The target was the cell division protein ZapA from Bacteroidota.

Target sequence: MQNLIPINIIIGDRSYRIKIDAAEEETVRKMTKKLNDQIASYKSQYAGKDMQDYLAMVLLSFVSEQHSAPAAANDQSVNIDFQSLELLLDKALQLK

Starting binder: MSDDDDESDERLLEFAKSKARKAKRNYRRAKRNGKLSRKSAIRTLFTPLISLSIIEKIKAKNS

The two are predicted to dock like this:
């Protein structure tokens, strides 16, 4: 039915399995590499921090880019299966 | 913006949870509408993954 493929991506030191449109694999892998390069850059600039601090810096930068990025009008629609990601988020948001 | 304390893992956790909840709401809105631009789809994918990584690192540290 769908042409979604499972891929594993690594963010920091954690691997995540996601399902994406095969046409988007290159873009997703390039973004993953970019994020991990940013983590390495922050580690070089701010020695002595923990991984969660570097991830937070990346998250802030990523969110900030959203409002300043040039708009790509009439961009193509894409298929990504967010259902398994939503389940992981629900588990992580449950506190004891 | 509260960046004057270096030992605010609790604030990082709240920040990451807030971004994760927002990403989940955006995902559900996008699924209902049936289309996302490539840029929006990438952000909807990676924002929650980064947030999840932060949450998991803090929880593992505190366990």
């Amino acid at each position: 039915m769908q042409n979604l493929i499972p891929i594993n991506i690594i963010i920091g030191d954690r691997s995540y399995r996601i399902k994406i449109d095969a046409a988007e694999e290159e873009t997703v892998r390039k973004m993953t590499k970019k994020l991990n390069d940013q983590i390495a850059s922050y580690k070089s600039q701010y020695a002595g921090k923990d991984m969660q601090d570097y991830l937070a810096m990346v998250l802030l930068s990523f969110v900030s880019e959203q409002h300043s990025a040039p708009a790509a009008a009439n961009d193509q629609s894409v298929n990504i299966d967010f259902q398994s990601l939503e389940l992981l988020l629900d588990k992580a948001l449950q506190l004891k | 913006m509260s960046d004057d304390d270096d030992e605010s893992d609790e604030r990082l956790l709240e920040f990451a949870k807030s971004k994760a909840r927002k990403a989940k709401r955006n995902y559900r809105r996008a699924k209902r509408n049936g289309k996302l631009s490539r840029k929006s789809a990438i952000r909807t994918l990676f924002t929650p993954l980064i947030s999840l990584s932060i949450i998991e690192k803090i929880k593992a540290k505190n366990s």

Every structure and outcome here came from computation, so "better" and "worse" describe predictions, with no affinity ever measured.

We began with R38N+I55K in the binder, which was expected to lower affinity for the target sharply. Both positions lay in the binder's second helix. Arg38 had formed a salt bridge with the target's Glu24 and backbone hydrogen bonds to its loop at Asp75 and Gln76, while Ile55 had rested on the target's Ala92. The variant could not be placed reliably. Losing the charge pair or putting a charge on a nonpolar contact could each have hurt, and the starting design remained the baseline.

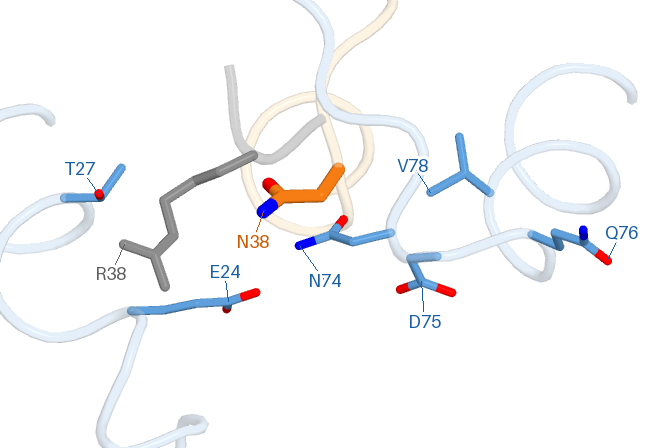
R38N near the target's Glu24, Asp75 and Gln76, with the old side chain in gray, the new one in orange and target residues in blue. Here and below, any dashes link polar atoms that lie close in one sampled model; a bond that most other predictions lack is treated as absent in the text.

Relative to the baseline, S37T+K57T strengthened the predicted association with the target. In the binder's connecting loop, Thr37 met the target's Asp75 just as serine had. In the second helix, Thr57 gave up lysine's salt bridge to the target's Asp13, kept Met51 and added Gln52. The binder's Ser53 also moved its side-chain hydrogen bond from the target's Tyr16 to the backbone of Ile11. A compact residue may have fitted better at 57, although the two mutations were not separated. Both were carried forward as the new baseline.

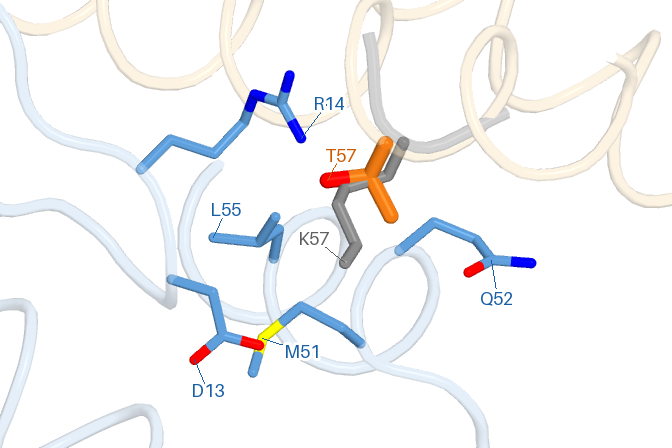
K57T beside the target's Asp13, Met51 and Gln52.

After L12N+K17F+Y27F, all in the first helix, predicted binding was much reduced. Leu12 had leaned on the target's Gln52 and Asp53, whereas Asn12 only grazed Gln52. Phe17 added the target's Leu89 to the existing Leu93 contact, and Phe27 stayed on Phe82. Elsewhere, the binder's Arg28 lost its salt bridge to the target's Glu86. The extra nonpolar contact apparently could not offset the losses, and the baseline stood.

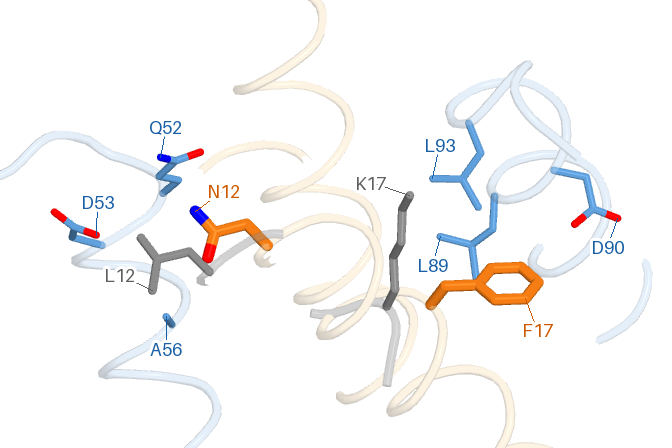
K17F and L12N with the target's Gln52, Asp53, Leu89 and Leu93.

Put simply, A20L+R38Y+R43K made the modelled binder stick far less tightly. Ala20, in the first helix, had touched the target's Leu89, and Arg43, in the second, had lain along its Phe62, Glu65 and Gln66. No dependable complex emerged. Tyrosine at 38 could not supply a positive charge for the target's Glu24, which made it one suspect among three.

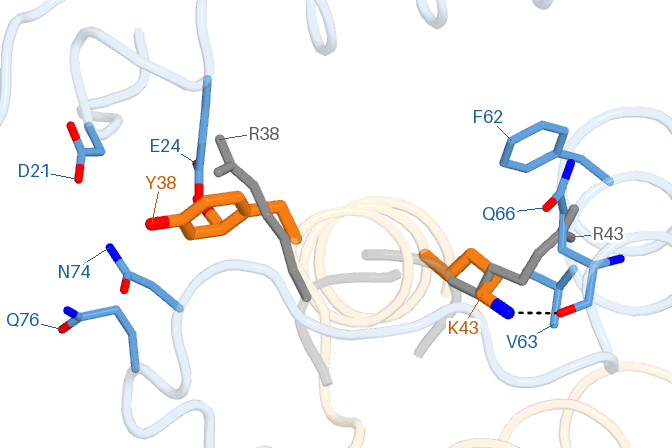
R38Y and R43K near the target's Glu24, Phe62 and Gln66.

The K31R+L52Q substitutions greatly reduced predicted affinity. Position 31, in the first helix, had no lasting contact with the target before or after. Leu52, in the second, had nestled among the target's Tyr16, Leu88 and Leu89. Gln52 let go of Leu89, and the binder's Ser53 and Glu56 lost hydrogen bonds to the target's Ile11 and Tyr16. A polar amide in that oily patch seemed the likelier cause.

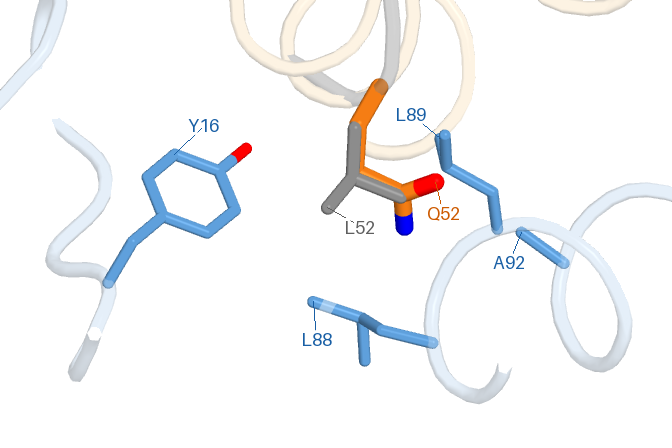
L52Q among the target's Tyr16, Leu88 and Leu89.

F46I+S53F, both in the second helix, was expected to lower affinity severely. Phe46 had filled a hydrophobic pocket formed by the target's Ile9, Ile11, Val28, Met31, Thr32, Leu35 and Phe62. Ser53 had hydrogen bonded to its strand residues Ile11 and Tyr16. The variant had no trustworthy placement, so we could only infer that isoleucine underfilled the pocket, that phenylalanine crowded a site suited to serine, or both.

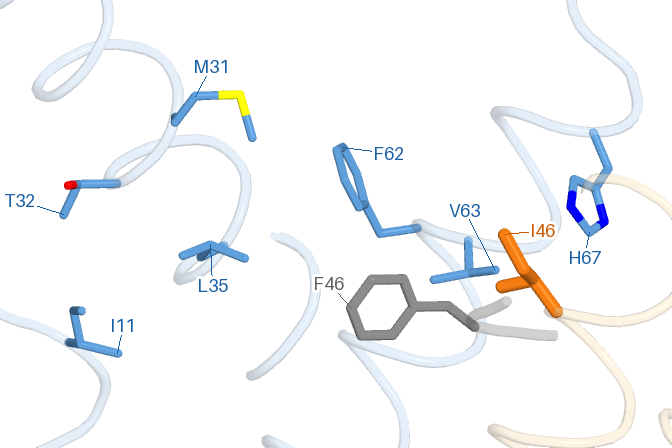
F46I with the target's Ile11, Met31, Leu35 and Phe62.

Compared with the baseline, F15A+E56D greatly weakened the modelled association. From the first helix, Phe15 had covered the target's Leu59 and Leu60. From the second, Glu56 had lain against its Arg14 and hydrogen bonded to Tyr16. The prediction settled on no clear arrangement. Alanine removed a whole ring and aspartate shortened the acid's reach, so either could have been responsible.

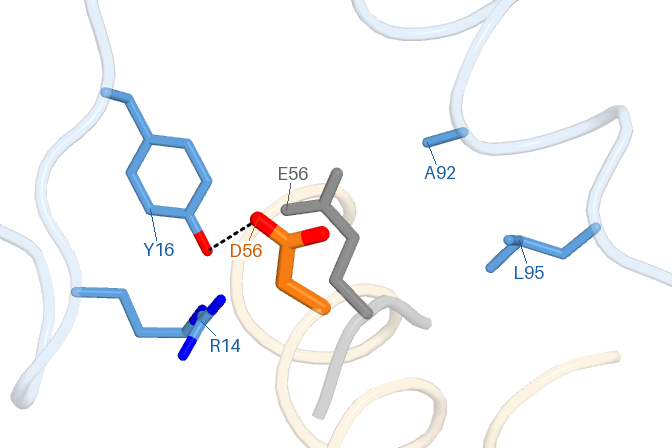
E56D near the target's Arg14 and Tyr16.

With R38K+T44Q, predicted binding fell a long way, and again no reliable complex formed. Lysine kept the charge that had paired with the target's Glu24, but lacked arginine's flat, multiply hydrogen-bonding tip. Further along the second helix, glutamine replaced a small threonine that had sat on the target's Phe82. Charge alone may not have sufficed at 38, though the mutation at 44 clouded that reading.

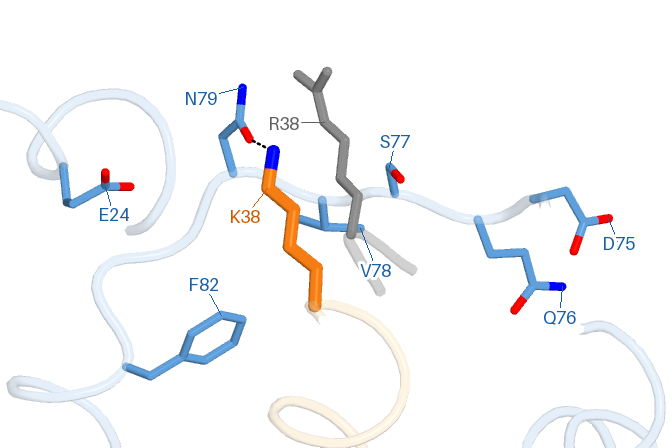
R38K near the target's Glu24, Val78 and Phe82.

In plain terms, D9L+F15D+R43L was predicted to make the binder hold on much less tightly. Leucine at 9, early in the first helix, could not make aspartate's hydrogen bond to the target's Gln52. Asp15 brought a charge to where a ring had covered the target's Leu59 and Leu60, which was probably costly. Leu43 shortened the side chain facing its Phe62 and Gln66. Without a credible bound structure, the effects could not be disentangled.

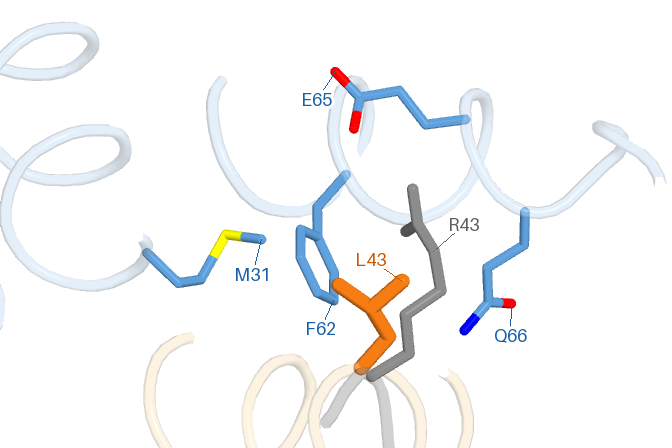
R43L, with the variant laid onto the earlier design's pose, near the target's Phe62, Glu65 and Gln66.

The A20L+R21K+I54W substitutions cut predicted affinity heavily. Leu20 added the target's Phe82 and Glu86 to alanine's contact with Leu89, while Lys21 lost arginine's hold on Leu93. In the second helix, Trp54 kept the target's Leu55 and Ala56, traded Leu59 for Gln52, and hydrogen bonded to that glutamine's backbone. Meanwhile, the binder's Leu12 and Lys19 lost their contacts. The added bulk may have levered the first helix out of position.

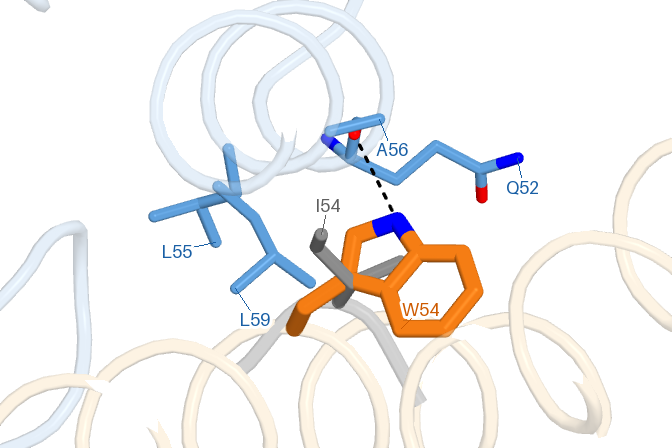
I54W against the target's Gln52, Leu55, Ala56 and Leu59.

R28K+K59E was expected to leave affinity roughly intact. Lys28, in the first helix, preserved the salt bridge to the target's Glu86. Near the end of the second helix, Lys59 had touched the target's Leu95, and Glu59 merely brushed Ala92 and Gln94. That a charge reversal passed so quietly suggested a peripheral position. Neither mutation was kept.

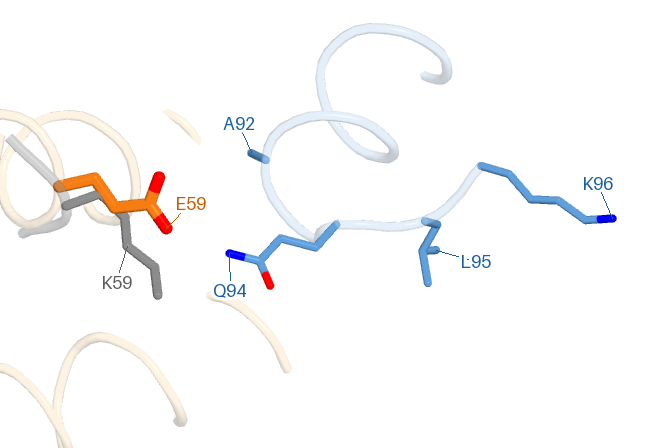
K59E near the target's Ala92, Gln94 and Leu95.

Against the same baseline, R43S+L52Q markedly weakened the predicted association. Ser43 retained the target's Phe62 and Gln66 but no longer reached Glu65. The binder's Gln52 kept the target's Tyr16 and touched Ala92, yet lost both Leu88 and Leu89. Both variants with glutamine here had pulled away from Leu89 and fared badly, strengthening the inference that this patch needed more nonpolar surface.

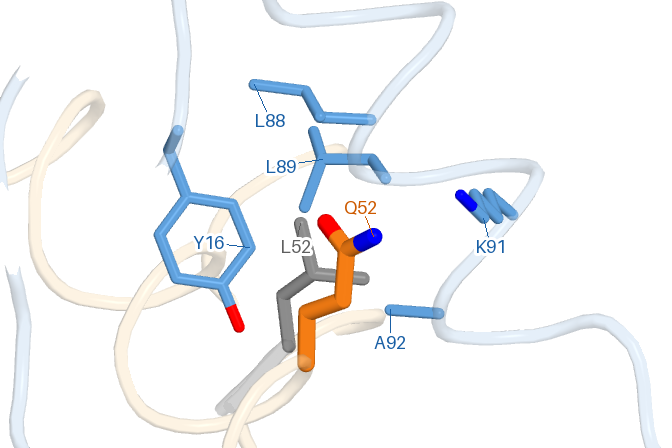
L52Q with the target's Tyr16, Leu88, Leu89 and Ala92.

Following L52W+E56D+K59I, modelled binding was greatly reduced, with no convincing placement on the target. Tryptophan offered nonpolar surface but may have been too large for the space between the target's Tyr16, Leu88 and Leu89. Asp56 again shortened the side chain beside its Arg14, and Ile59 replaced the lysine on Leu95. We could not tell which mattered most.

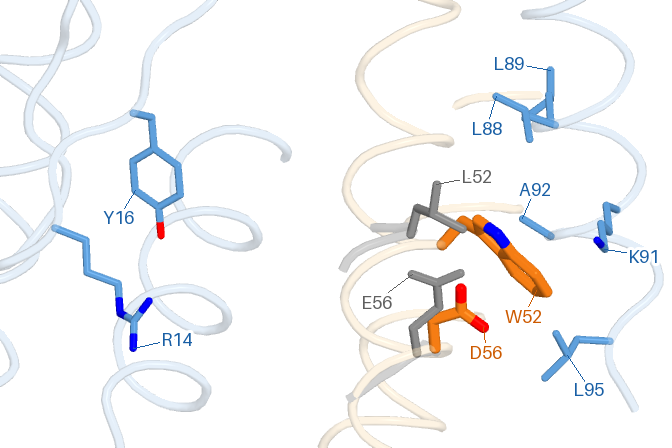
L52W and E56D near the target's Arg14, Tyr16, Leu88 and Leu89.

Simply put, I42K+E56F+K59V left the binder clinging far less tightly in the prediction. Lysine put a charge where Ile42, in the second helix, had rested on the target's Thr27. Phe56 removed the acid that had lain beside the target's Arg14 and hydrogen bonded to Tyr16, and Val59 shortened the side chain facing Leu95. No clear complex emerged. Glu56 looked increasingly valuable, although it had never been mutated alone.

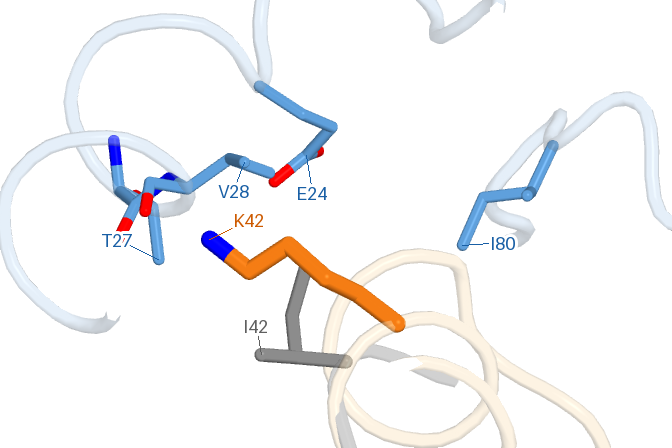
I42K, with the variant laid onto the earlier design's pose, near the target's Glu24, Thr27 and Val28.

The R28K+I42Y+F46M substitutions lowered predicted affinity substantially. Lys28 now hardly reached the target's Glu86, and Tyr42 met Met31 and Phe62 in place of Thr27. Of the pocket that Phe46 had filled, Met46 touched only the target's Met31 and Phe62. Since R28K had been tolerated in another variant, the poorly filled pocket, perhaps with crowding from Tyr42, was the more plausible explanation.

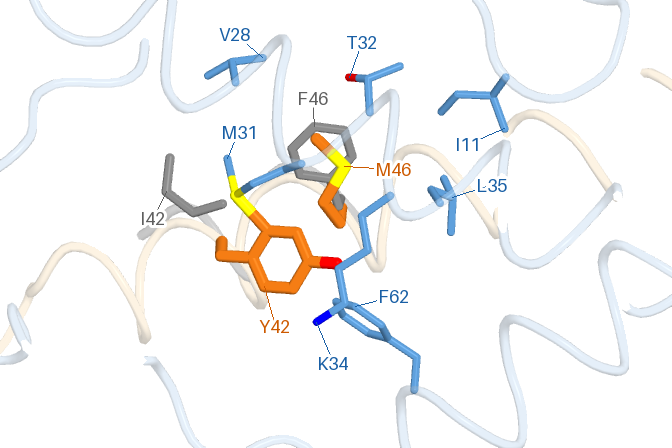
F46M and I42Y with the target's Ile11, Met31, Leu35 and Phe62.

R43D+P48R+L52Y, all in the second helix, was expected to raise affinity. Tyr52 kept the target's Tyr16, Leu88 and Leu89 and added Ala92, so a single aromatic ring may have suited this patch. Arg48 held on to the target's Leu89 but not Leu85, and removing proline may have steadied the helix. Asp43 kept the target's Phe62 and Gln66 while losing Glu65, and those contacts did not explain the gain. The binder's Ser53 returned its side-chain hydrogen bond to the target's Tyr16, and Arg28 lost its salt bridge. No mutation could take sole credit, and all three entered the new baseline.

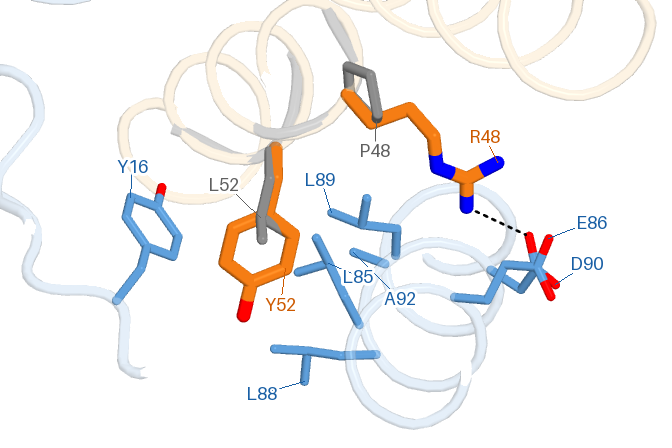
L52Y and P48R among the target's Tyr16, Leu85, Leu88, Leu89 and Ala92.

Relative to that baseline, L49K+I50L drastically weakened the predicted association. In the middle of the second helix, Leu49 had fitted among the target's Ile11, Tyr16 and Leu85, and Ile50 against its Leu35, Leu59 and Phe62. The variant found no reliable position. Burying lysine's charge seemed more damaging than exchanging one hydrophobic isomer for another, though neither was tested alone. Both were dropped.

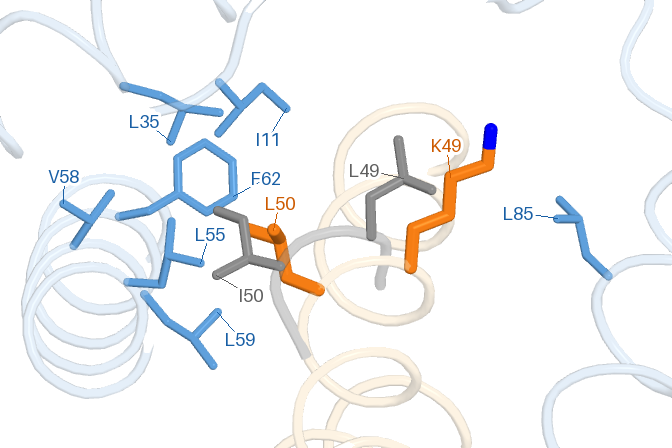
L49K and I50L with the target's Ile11, Leu35, Leu59, Phe62 and Leu85.

The best design overall therefore carried S37T+R43D+P48R+L52Y+K57T. Its interface was modelled with confidence, and it was predicted to bind far better than the starting design.

Final binder: MSDDDDESDERLLEFAKSKARKAKRNYRRAKRNGKLTRKSAIDTLFTRLISYSIIETIKAKNS

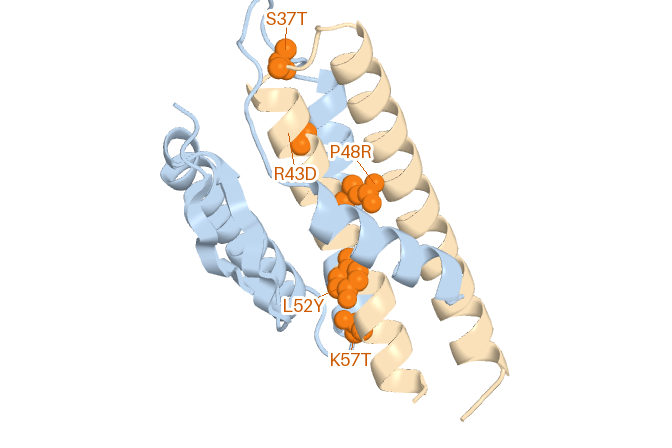
The whole final complex, with the target in pale blue, the binder in pale orange and the side chains that differ from the start as orange spheres.

What did this target want? With the caution that mutations always came in groups, the predictions favored a hydrophobic face on the binder's second helix. Phe46 filled the pocket around the target's Met31, Leu35 and Phe62, supported by aliphatic side chains at 49, 50, 54 and 55. At 52, leucine or tyrosine suited the target's Tyr16, Leu88 and Leu89. The binder's first helix added Leu12 against the target's Gln52 and Asp53, and Phe15 over Leu59 and Leu60.

Around that core, the predictions favored Arg38 paired with the target's Glu24, a small hydrogen-bonding serine at 53, and glutamate at 56 beside the target's Arg14. Salt bridges from binder positions 28 and 57 appeared dispensable, and neither arginine at 43 nor proline at 48 was required. The things to avoid were charges or amides on the hydrophobic face, smaller replacements for Phe15 or Phe46, and oversized rings such as tryptophan at 52 or 54 and phenylalanine at 53.